# Changing an antibody's loops against a Thoeris anti-defense 2-like protein

The starting design is an antibody Fv, made of VH and VL chains, with no reliable modelled position on its target, a Thoeris anti-defense 2-like domain-containing protein from the Terrabacteria group. All structures and binding effects here are computed, and would need experiments to confirm them.

Target sequence: MTFSEALEAVKNGKAITRKGWNGKNQFVFMTPGRTLELGKHDIWTKHVQEVARQNGGKVVIQPYLNIKTVKNEIQIGWLATQSDMLANDWEIVETF

Starting design: VH: QVELVQSGAEVKKPGESLKISCKGSGYTSKKQVIGWVRQAPGKGLEWMGIININKGRTRYSPSFQGQVTISADKSISTAYLQWSSLKASDTAMYYCARYERKSVSDVIEYWGQGTLVTVSS VL: DIALTQPASVSGSPGQSITISCTGTSSDVGIGQFISWYQQHPGKAPKLMIYEDKKRPSGVSNRFSGSKSGNTASLTISGLQAEDEADYYCSSEVNGDGRWVFGGGTKLTVL

Modelled complex:
């Protein structure tokens, strides 16, 4: 599948991978956005807390892409390369 | 040409075991995912769970986890739904359904004819 | 998990257009929730009418259309006919994790 098709799947909760990654167990997925509320949710950083205070006690966390790396670590904020965006070897990761 | 043929209607007593089947044909896809859907008399559709026939992997609705067993026999393209001890509340129509990958999502596209299970004293 | 809420019933006269709603309870920002719609006549298995919010399978009349705005999907039936009298269910995969849910169903009556 193209990156455009793969991105649509990711926005709908699927994980995606490239066939050219040759079973490196590496996949991309989206973390959905959330509205966090002071006093209701744990907000880790003072900068995010301050934004919430300035916004009536609430802050919107936008969605972002992530990659599960070959070392079994999660990199938050995955950035597609030009070759990733132009690739046609994208696949949906089957969860079952 | 995809076809799902379910086993025939069952009349059972509480406490009895039961295994019903869903045999698929007419597909060439490597991935065979069969879901089970319950419909109590006069009620709506309830998703029960799925199985990937080729891998034997399952997912259950929280409402049915531990209440039923979903299994398969890959060699005959057949999925099963099984109870170890039936209750009167298990009286329902049970549909099997085949998922197909559309564009970018998985969708229930093909349905079996249903198996009516009646559990009464 | 997600719940899909539908009205219990809707009605219309032949030739009218009607709309059936399906509202999700997810508060997540940016995640899509593809909605499928199923028609079920009494004593019959359900039939897929709409997938991926607005797409029609081959063989489904263009009188059936789907749309989505925010957390609410809609099935619209134009030129209502007696044969459209059935139960209608929306459905979605829960966050892409291989679990699914149906709405409670809507009984369409054609008067």
């Amino acid at each position: 599948m193209t990156f455009s098709e793969a991105l649509e799947a990711v926005k709908n909760g699927k994980a995606i991978t490239r066939k050219g990654w040759n079973g490196k167990n590496q996949f991309v997925f989206m973390t959905p956005g959330r509205t966090l509320e002071l006093g209701k949710h744990d907000i880790w950083t003072k900068h995010v807390q301050e934004v919430a205070r300035q916004n009536g006690g609430k802050v919107v966390i936008q969605p972002y892409l992530n990659i599960k790396t070959v070392k079994n670590e999660i990199q938050i904020g995955w950035l597609a390369t030009q070759s990733d965006m132009l690739a046609n070897d994208w696949e949906i990761v089957e969860t079952f | 040409q995809v076809e799902l043929v379910q086993s025939g209607a069952e009349v059972k007593k509480p406490g009895e075991s039961l295994k019903i089947s869903c045999k698929g044909s007419g597909y060439t896809s490597k991935k065979q995912v069969i879901g089970w859907v319950r419909q109590a008399p006069g009620k709506g559709l309830e998703w029960m769970g799925i199985i990937n026939i080729n891998k034997g992997r399952t997912r259950y609705s929280p409402s049915f986890q531990g209440q039923v067993t979903i299994s398969a026999d890959k060699s005959i393209s057949t999925a099963y739904l099984q109870w170890s001890s039936l209750k009167a509340s298990d009286t329902a129509m049970y549909y099997c359904a085949r998922y197909e990958r559309k564009s970018v999502s998985d969708v229930i596209e093909y349905w079996g004819q249903g198996t009516l299970v009646t559990v009464s004293s | 998990d997600i719940a899909l809420t539908q009205p219990a019933s809707v009605s219309g006269s032949p030739g009218q257009s009607i709309t059936i709603s399906c509202t999700g309870t997810s508060s997540d920002v940016g995640i899509g929730q593809f909605i499928s719609w199923y028609q079920q006549h009494p004593g019959k298995a359900p039939k897929l009418m709409i997938y991926e919010d607005k797409k029609r399978p081959s063989g489904v009349s263009n009188r059936f259309s789907g749309s989505k705005s925010g957390n609410t999907a809609s099935l619209t039936i134009s030129g209502l006919q007696a044969e459209d009298e059935a139960d209608y269910y929306c459905s979605s995969e829960v966050n892409g994790d291989g679990r699914w849910v149906f709405g409670g169903g809507t009984k369409l009556t054609v008067l």

Residues are numbered sequentially along each chain, not by an antibody scheme. Each step is compared with the parent sequence, meaning the best design so far.

Step 1. VH R101K in CDR-H3 keeps a positive charge, while VL D97K in CDR-L3 reverses a negative one. Neither old residue has contacts that can be assigned. Predicted binding is weaker, so the parent sequence stays. The variant has no settled position either, leaving the cause unknown.

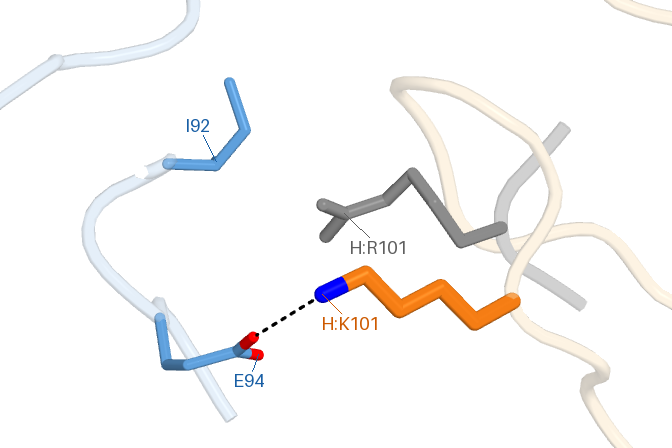
VH R101K is shown with target I92 and E94, with the old side chain gray, the new one orange and target residues blue. In every panel, a dashed line is a polar contact in that particular model; the description keeps to bonds found in a majority of the models.

Step 2. Leucine replaces a small polar residue in CDR-H3 and an aromatic one in CDR-L1, through VH S103L and VL F34L. Predicted binding is essentially unchanged, and neither is kept. Placement remains too uncertain to interpret.

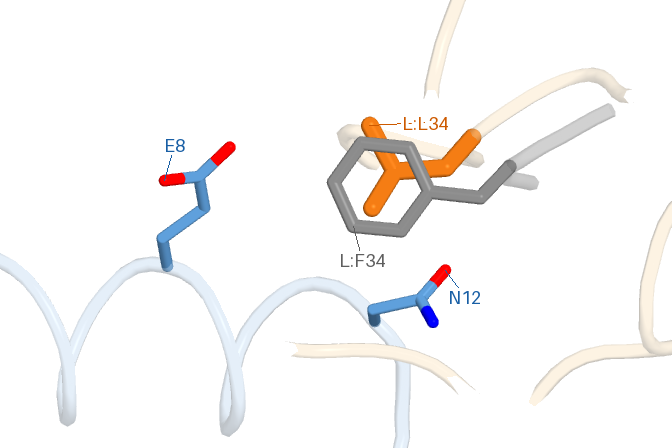
VL F34L is shown with target E8 and N12.

Step 3. VH R59I removes a charge from CDR-H2, and VL G30V puts a branched side chain on a flexible CDR-L1 position. The pair weakens predicted binding and is dropped. The added hydrophobic surface yields no dependable interface.

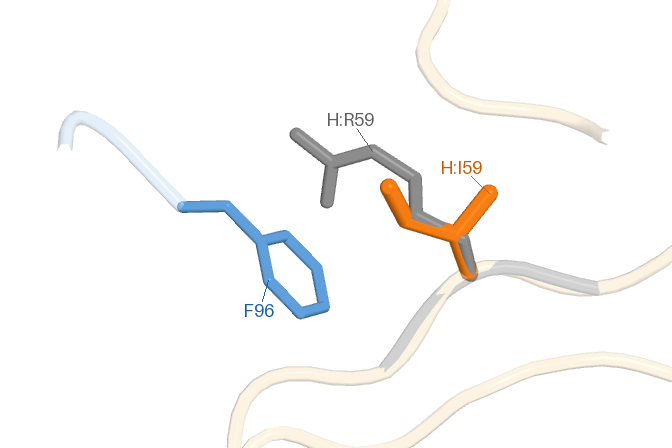
VH R59I is shown with target F96.

Step 4. VL V29L lengthens a CDR-L1 side chain, and VL G96Q adds an amide to CDR-L3. Predicted binding comes out weaker, with no trustworthy contacts to explain why. The parent sequence stands.

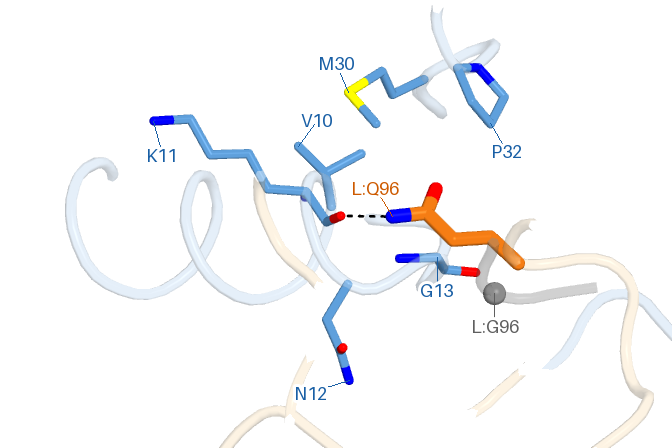
VL G96Q is shown with target V10 to G13, M30 and P32.

Step 5. VH K31N neutralizes a CDR-H1 charge, alongside VL G96Y. Both are discarded, as predicted binding is weaker. Two replacements of VL G96 have now fared poorly, so its small size or flexibility may matter, though each came with another mutation.

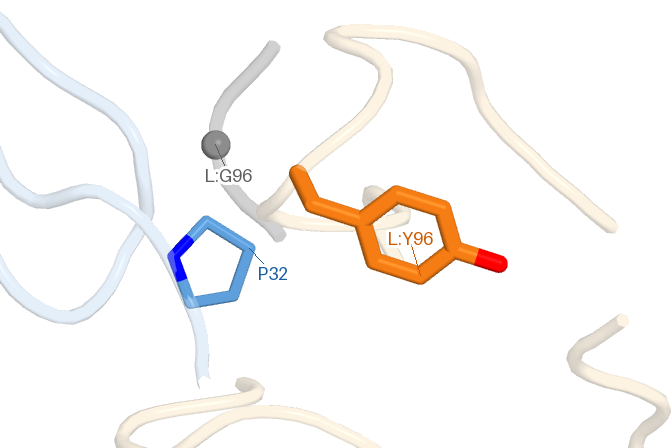
VL G96Y is shown with target P32.

Step 6. VH T58I makes CDR-H2 more hydrophobic, and VL G32D adds an acid to CDR-L1. Predicted binding is stronger, and this becomes the parent sequence. The antibody now takes a definite position: VL D32 rests on target P32 and forms a backbone-to-backbone hydrogen bond with target G13, while VH I58 grazes F96, the target's last residue. Since that bond needs no acidic group, aspartate may help by shaping the loop, but the two mutations cannot be separated.

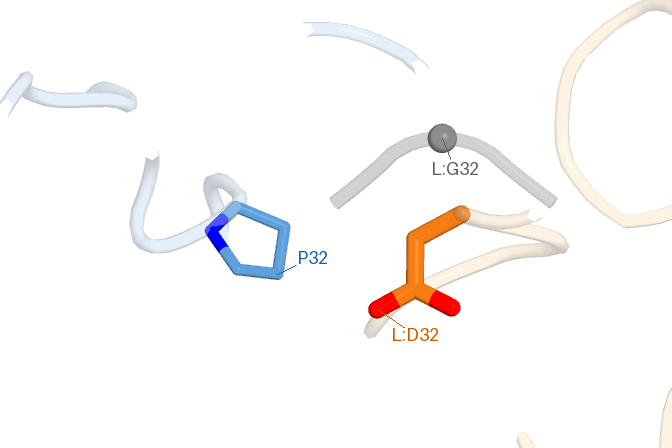
VL G32D is shown with target P32.

Step 7. VH N52L changes a CDR-H2 residue that brushes target F96, and VL D28H changes a CDR-L1 residue hydrogen-bonded to target H41. Predicted binding is much weaker, and the pair is dropped. The antibody loses its defined position, possibly because one or both short polar side chains help to anchor it.

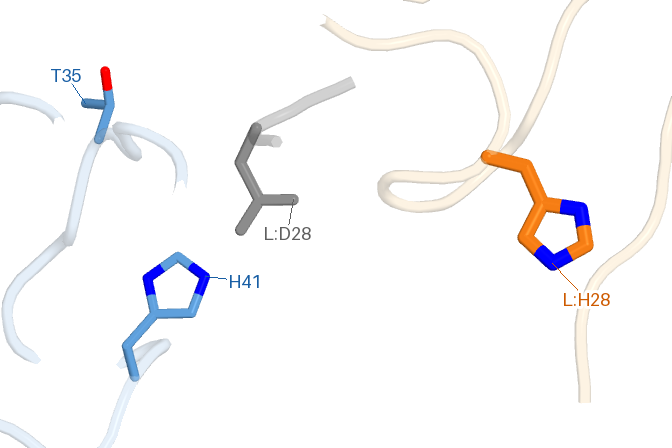
VL D28H is overlaid on the parent's pose, with target T35 and H41.

Step 8. VH R57E and VH I58F alter CDR-H2, where the arginine lies against target F96 and the isoleucine only just reaches it. Predicted binding hardly changes, so the parent sequence stays. The new residues make the same contacts as the old, suggesting that a positive charge at VH 57 is not essential here.

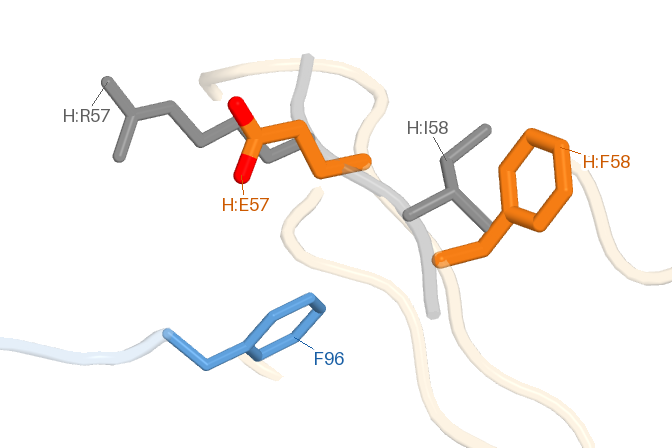
VH R57E and I58F are shown with target F96.

Step 9. VL D28S shortens the hydrogen-bond partner of target H41, and VL G98H enlarges a CDR-L3 glycine that skims target T95 and F96. Much weaker predicted binding rules the pair out. No reliable placement remains. Losing VL D28, as in step 7, may be responsible, although the histidine could also crowd the target's tail.

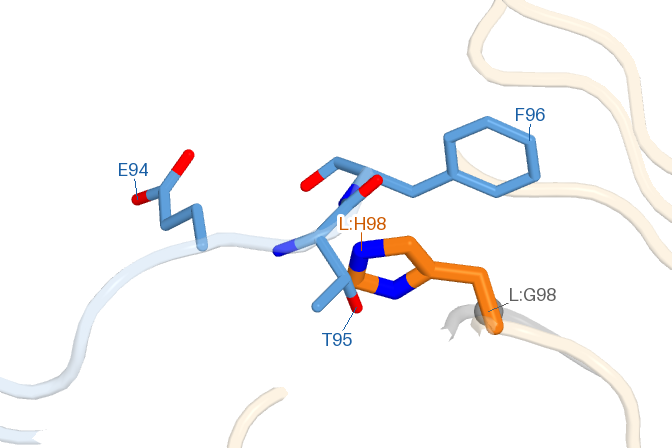
VL G98H is overlaid on the parent's pose, with target E94, T95 and F96.

Step 10. VL F34Y adds a hydroxyl to a ring lying against target A9, N12 and K14. VL E93L removes a CDR-L3 acid that forms a salt bridge with target K14 and a hydrogen bond with target T95. Predicted binding is far weaker, and neither is kept. The complex becomes uncertain, plausibly because leucine can make neither polar interaction.

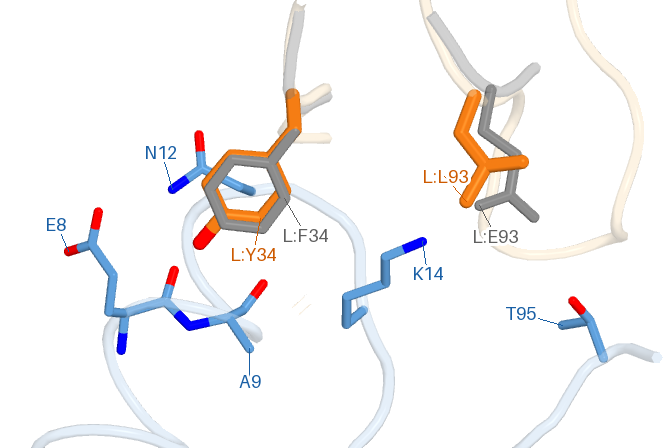
VL F34Y and E93L are overlaid on the parent's pose, with target E8, A9, N12, K14 and T95.

Step 11. VH I50V trims a CDR-H2 side chain touching target F96, while VL D97F replaces an acid in light contact with target T95. The variant has weaker predicted binding and is set aside. Its position is unclear, but valine may cover the target's ring less well.

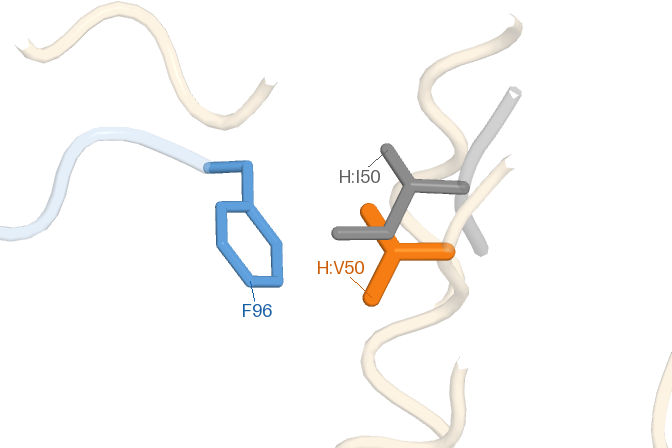
VH I50V is shown with target F96.

Step 12. VH I50W enlarges that same neighbor of target F96, and VL V29N makes a contact with target P32 polar. Predicted binding grows stronger, and both enter the parent sequence. VH W50 meets target F96, as VH K31 and Y99 now do, and VL N29 touches target P32 and G33. VH R57 gains a hydrogen bond to the backbone of target T95, while VL D28 loses its bond to target H41, which is therefore dispensable here. A fuller enclosure of the terminal ring is a likely reason for the gain.

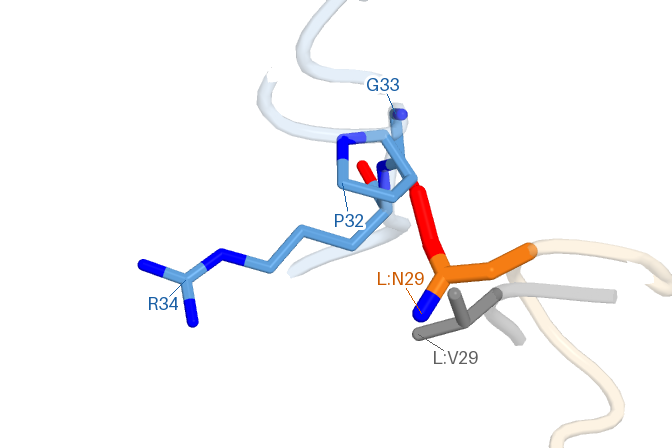
VL V29N is shown with target P32, G33 and R34.

Step 13. VL D32E lengthens the residue contacting target G13 and P32, and VL E93L removes the salt bridge to target K14. Predicted binding turns much weaker, leaving the parent sequence in place. Both variants carrying VL E93L lack a dependable position, which implicates the salt bridge, though the mutation is not tested alone.

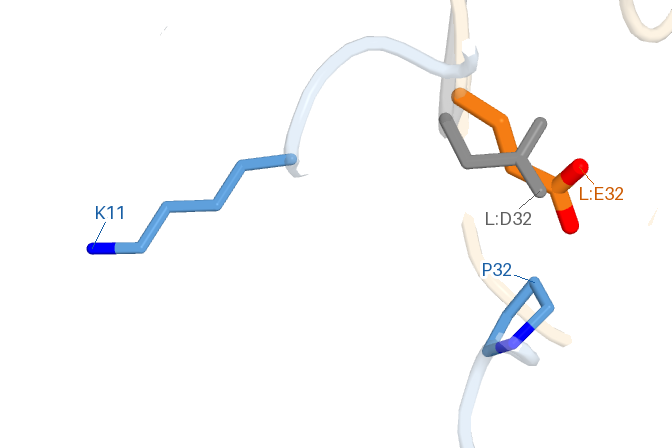
VL D32E is shown with target K11 and P32.

Step 14. VH V33F in CDR-H1 and the reversion VH W50I change two residues that touch target F96. With predicted binding weaker, both are dropped. The new residues still reach that ring, joined by VH N52 and R59, and VH F33 also meets target E94. However, the VH K31, R57 and Y99 interactions gained in step 12 disappear, suggesting that tryptophan supports that arrangement.

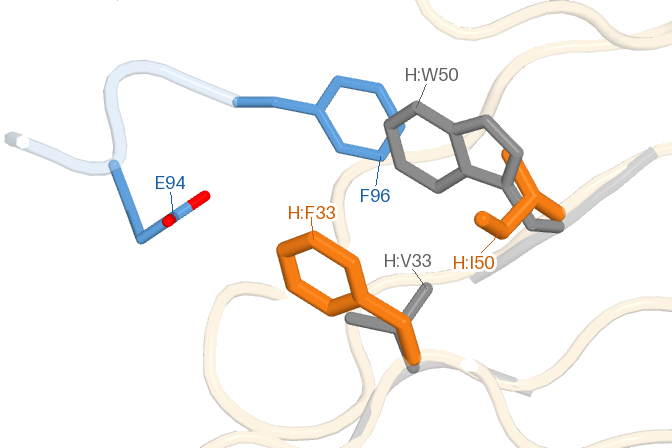
VH V33F and W50I are shown with target E94 and F96.

Step 15. VH K31R and, in CDR-H3, VH Y99M replace two more neighbors of target F96. Predicted binding is far weaker, so the parent sequence holds. Both still touch the ring, and VH R31 adds a salt bridge with target E94. Yet target T95 loses its hydrogen bond from VH R57 and its contact with VL W100, which may outweigh the new charge pair.

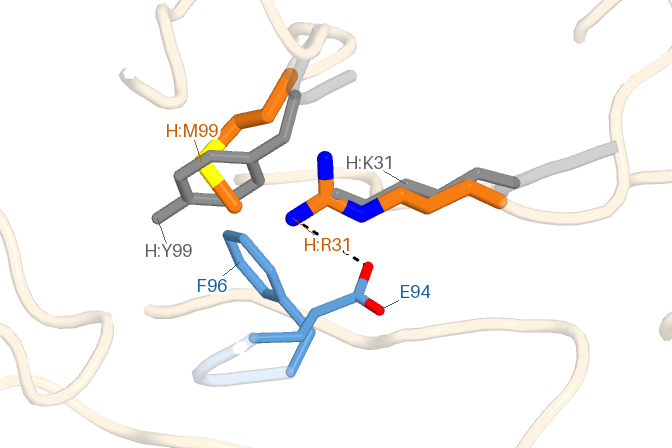
VH K31R and Y99M are shown with target E94 and F96.

Step 16. VH Y99V shrinks a side chain against target F96, and VL D32T neutralizes the residue at target G13 and P32. Predicted binding is about level, and neither is adopted. Both preserve those contacts. VH K55 gains a hydrogen bond to the backbone of target F96, perhaps offsetting lost packing by VH R57 and VL W100. Apparently neither the ring at VH 99 nor the charge at VL 32 is indispensable.

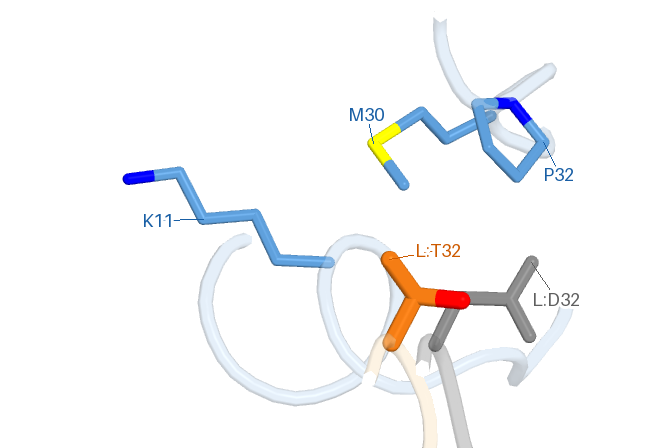
VL D32T is shown with target K11, M30 and P32.

Step 17. VH N52V removes an amide now hydrogen-bonded to the backbone of target F96, and VL F34S removes a ring resting on target A9 and N12. The result is much weaker predicted binding, and the pair is discarded. The antibody has no clear placement, possibly because its holds on the target's tail and helix are disturbed together.

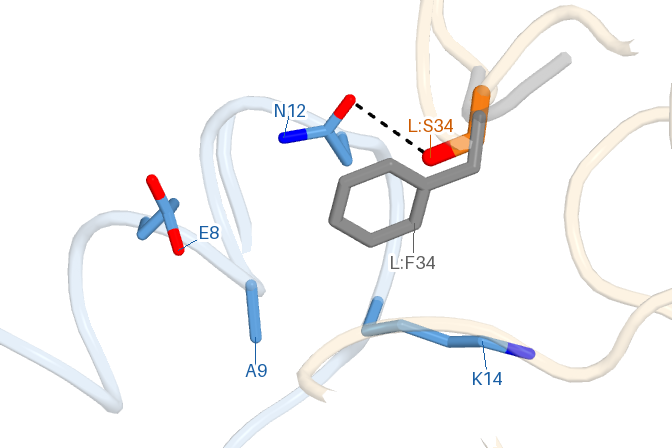
VL F34S is shown with target E8, A9, N12 and K14.

Step 18. VH S103T and, in CDR-L1, VL I31Y enlarge two residues with no consistent target contact. Predicted binding is stronger, and both are kept. VL Y31 spreads across target K11, N12, G13, M30 and P32. VH T103 meets target E5, as does VH V104, which leaves target A9 and I92. The backbone bond of VL D32 shifts from target G13 to K11. The broad tyrosine contact is a plausible source of the gain, although threonine may contribute.

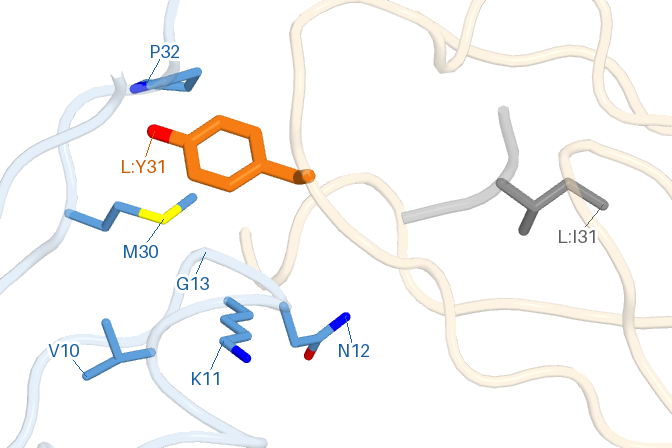
VL I31Y is shown with target V10 to G13, M30 and P32.

The best design is that of step 18, carrying VH I50W, T58I and S103T with VL V29N, I31Y and G32D. Its predicted binding is much stronger than the starting design's, and its interface is modelled with moderate confidence.

Final design: VH: QVELVQSGAEVKKPGESLKISCKGSGYTSKKQVIGWVRQAPGKGLEWMGWININKGRIRYSPSFQGQVTISADKSISTAYLQWSSLKASDTAMYYCARYERKTVSDVIEYWGQGTLVTVSS VL: DIALTQPASVSGSPGQSITISCTGTSSDNGYDQFISWYQQHPGKAPKLMIYEDKKRPSGVSNRFSGSKSGNTASLTISGLQAEDEADYYCSSEVNGDGRWVFGGGTKLTVL

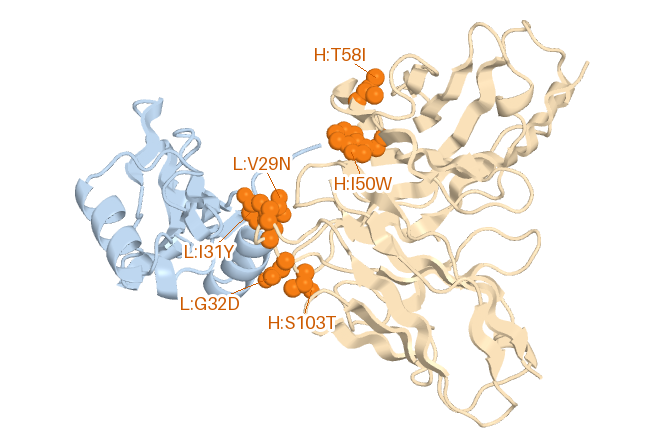
The whole final complex shows the target in pale blue, the antibody in pale orange and side chains that differ from the start as orange spheres.

Against this target, the predictions favor enclosing the terminal F96 in aromatic and hydrophobic side chains: VH V33, W50 and Y99, with VL W100. Polar groups secure the same tail, with VH N52 and R57 bonding to its backbone and VH K31 pairing with target E94. Along the target's helix and the loop after it, they favor compact branched residues at VH 103 and 104, tyrosine at VL 31, phenylalanine at VL 34, backbone hydrogen bonds from VL 32 and G96, and an acid at VL 93 facing target K14.

The changes to avoid are hydrophobic replacements of VH N52 or VL E93, a smaller side chain at VH 50, bulk at VL G96, and substitutions of VL D28 or F34. Each accompanies weaker predicted binding, though always as one of a pair, so its individual effect remains an inference.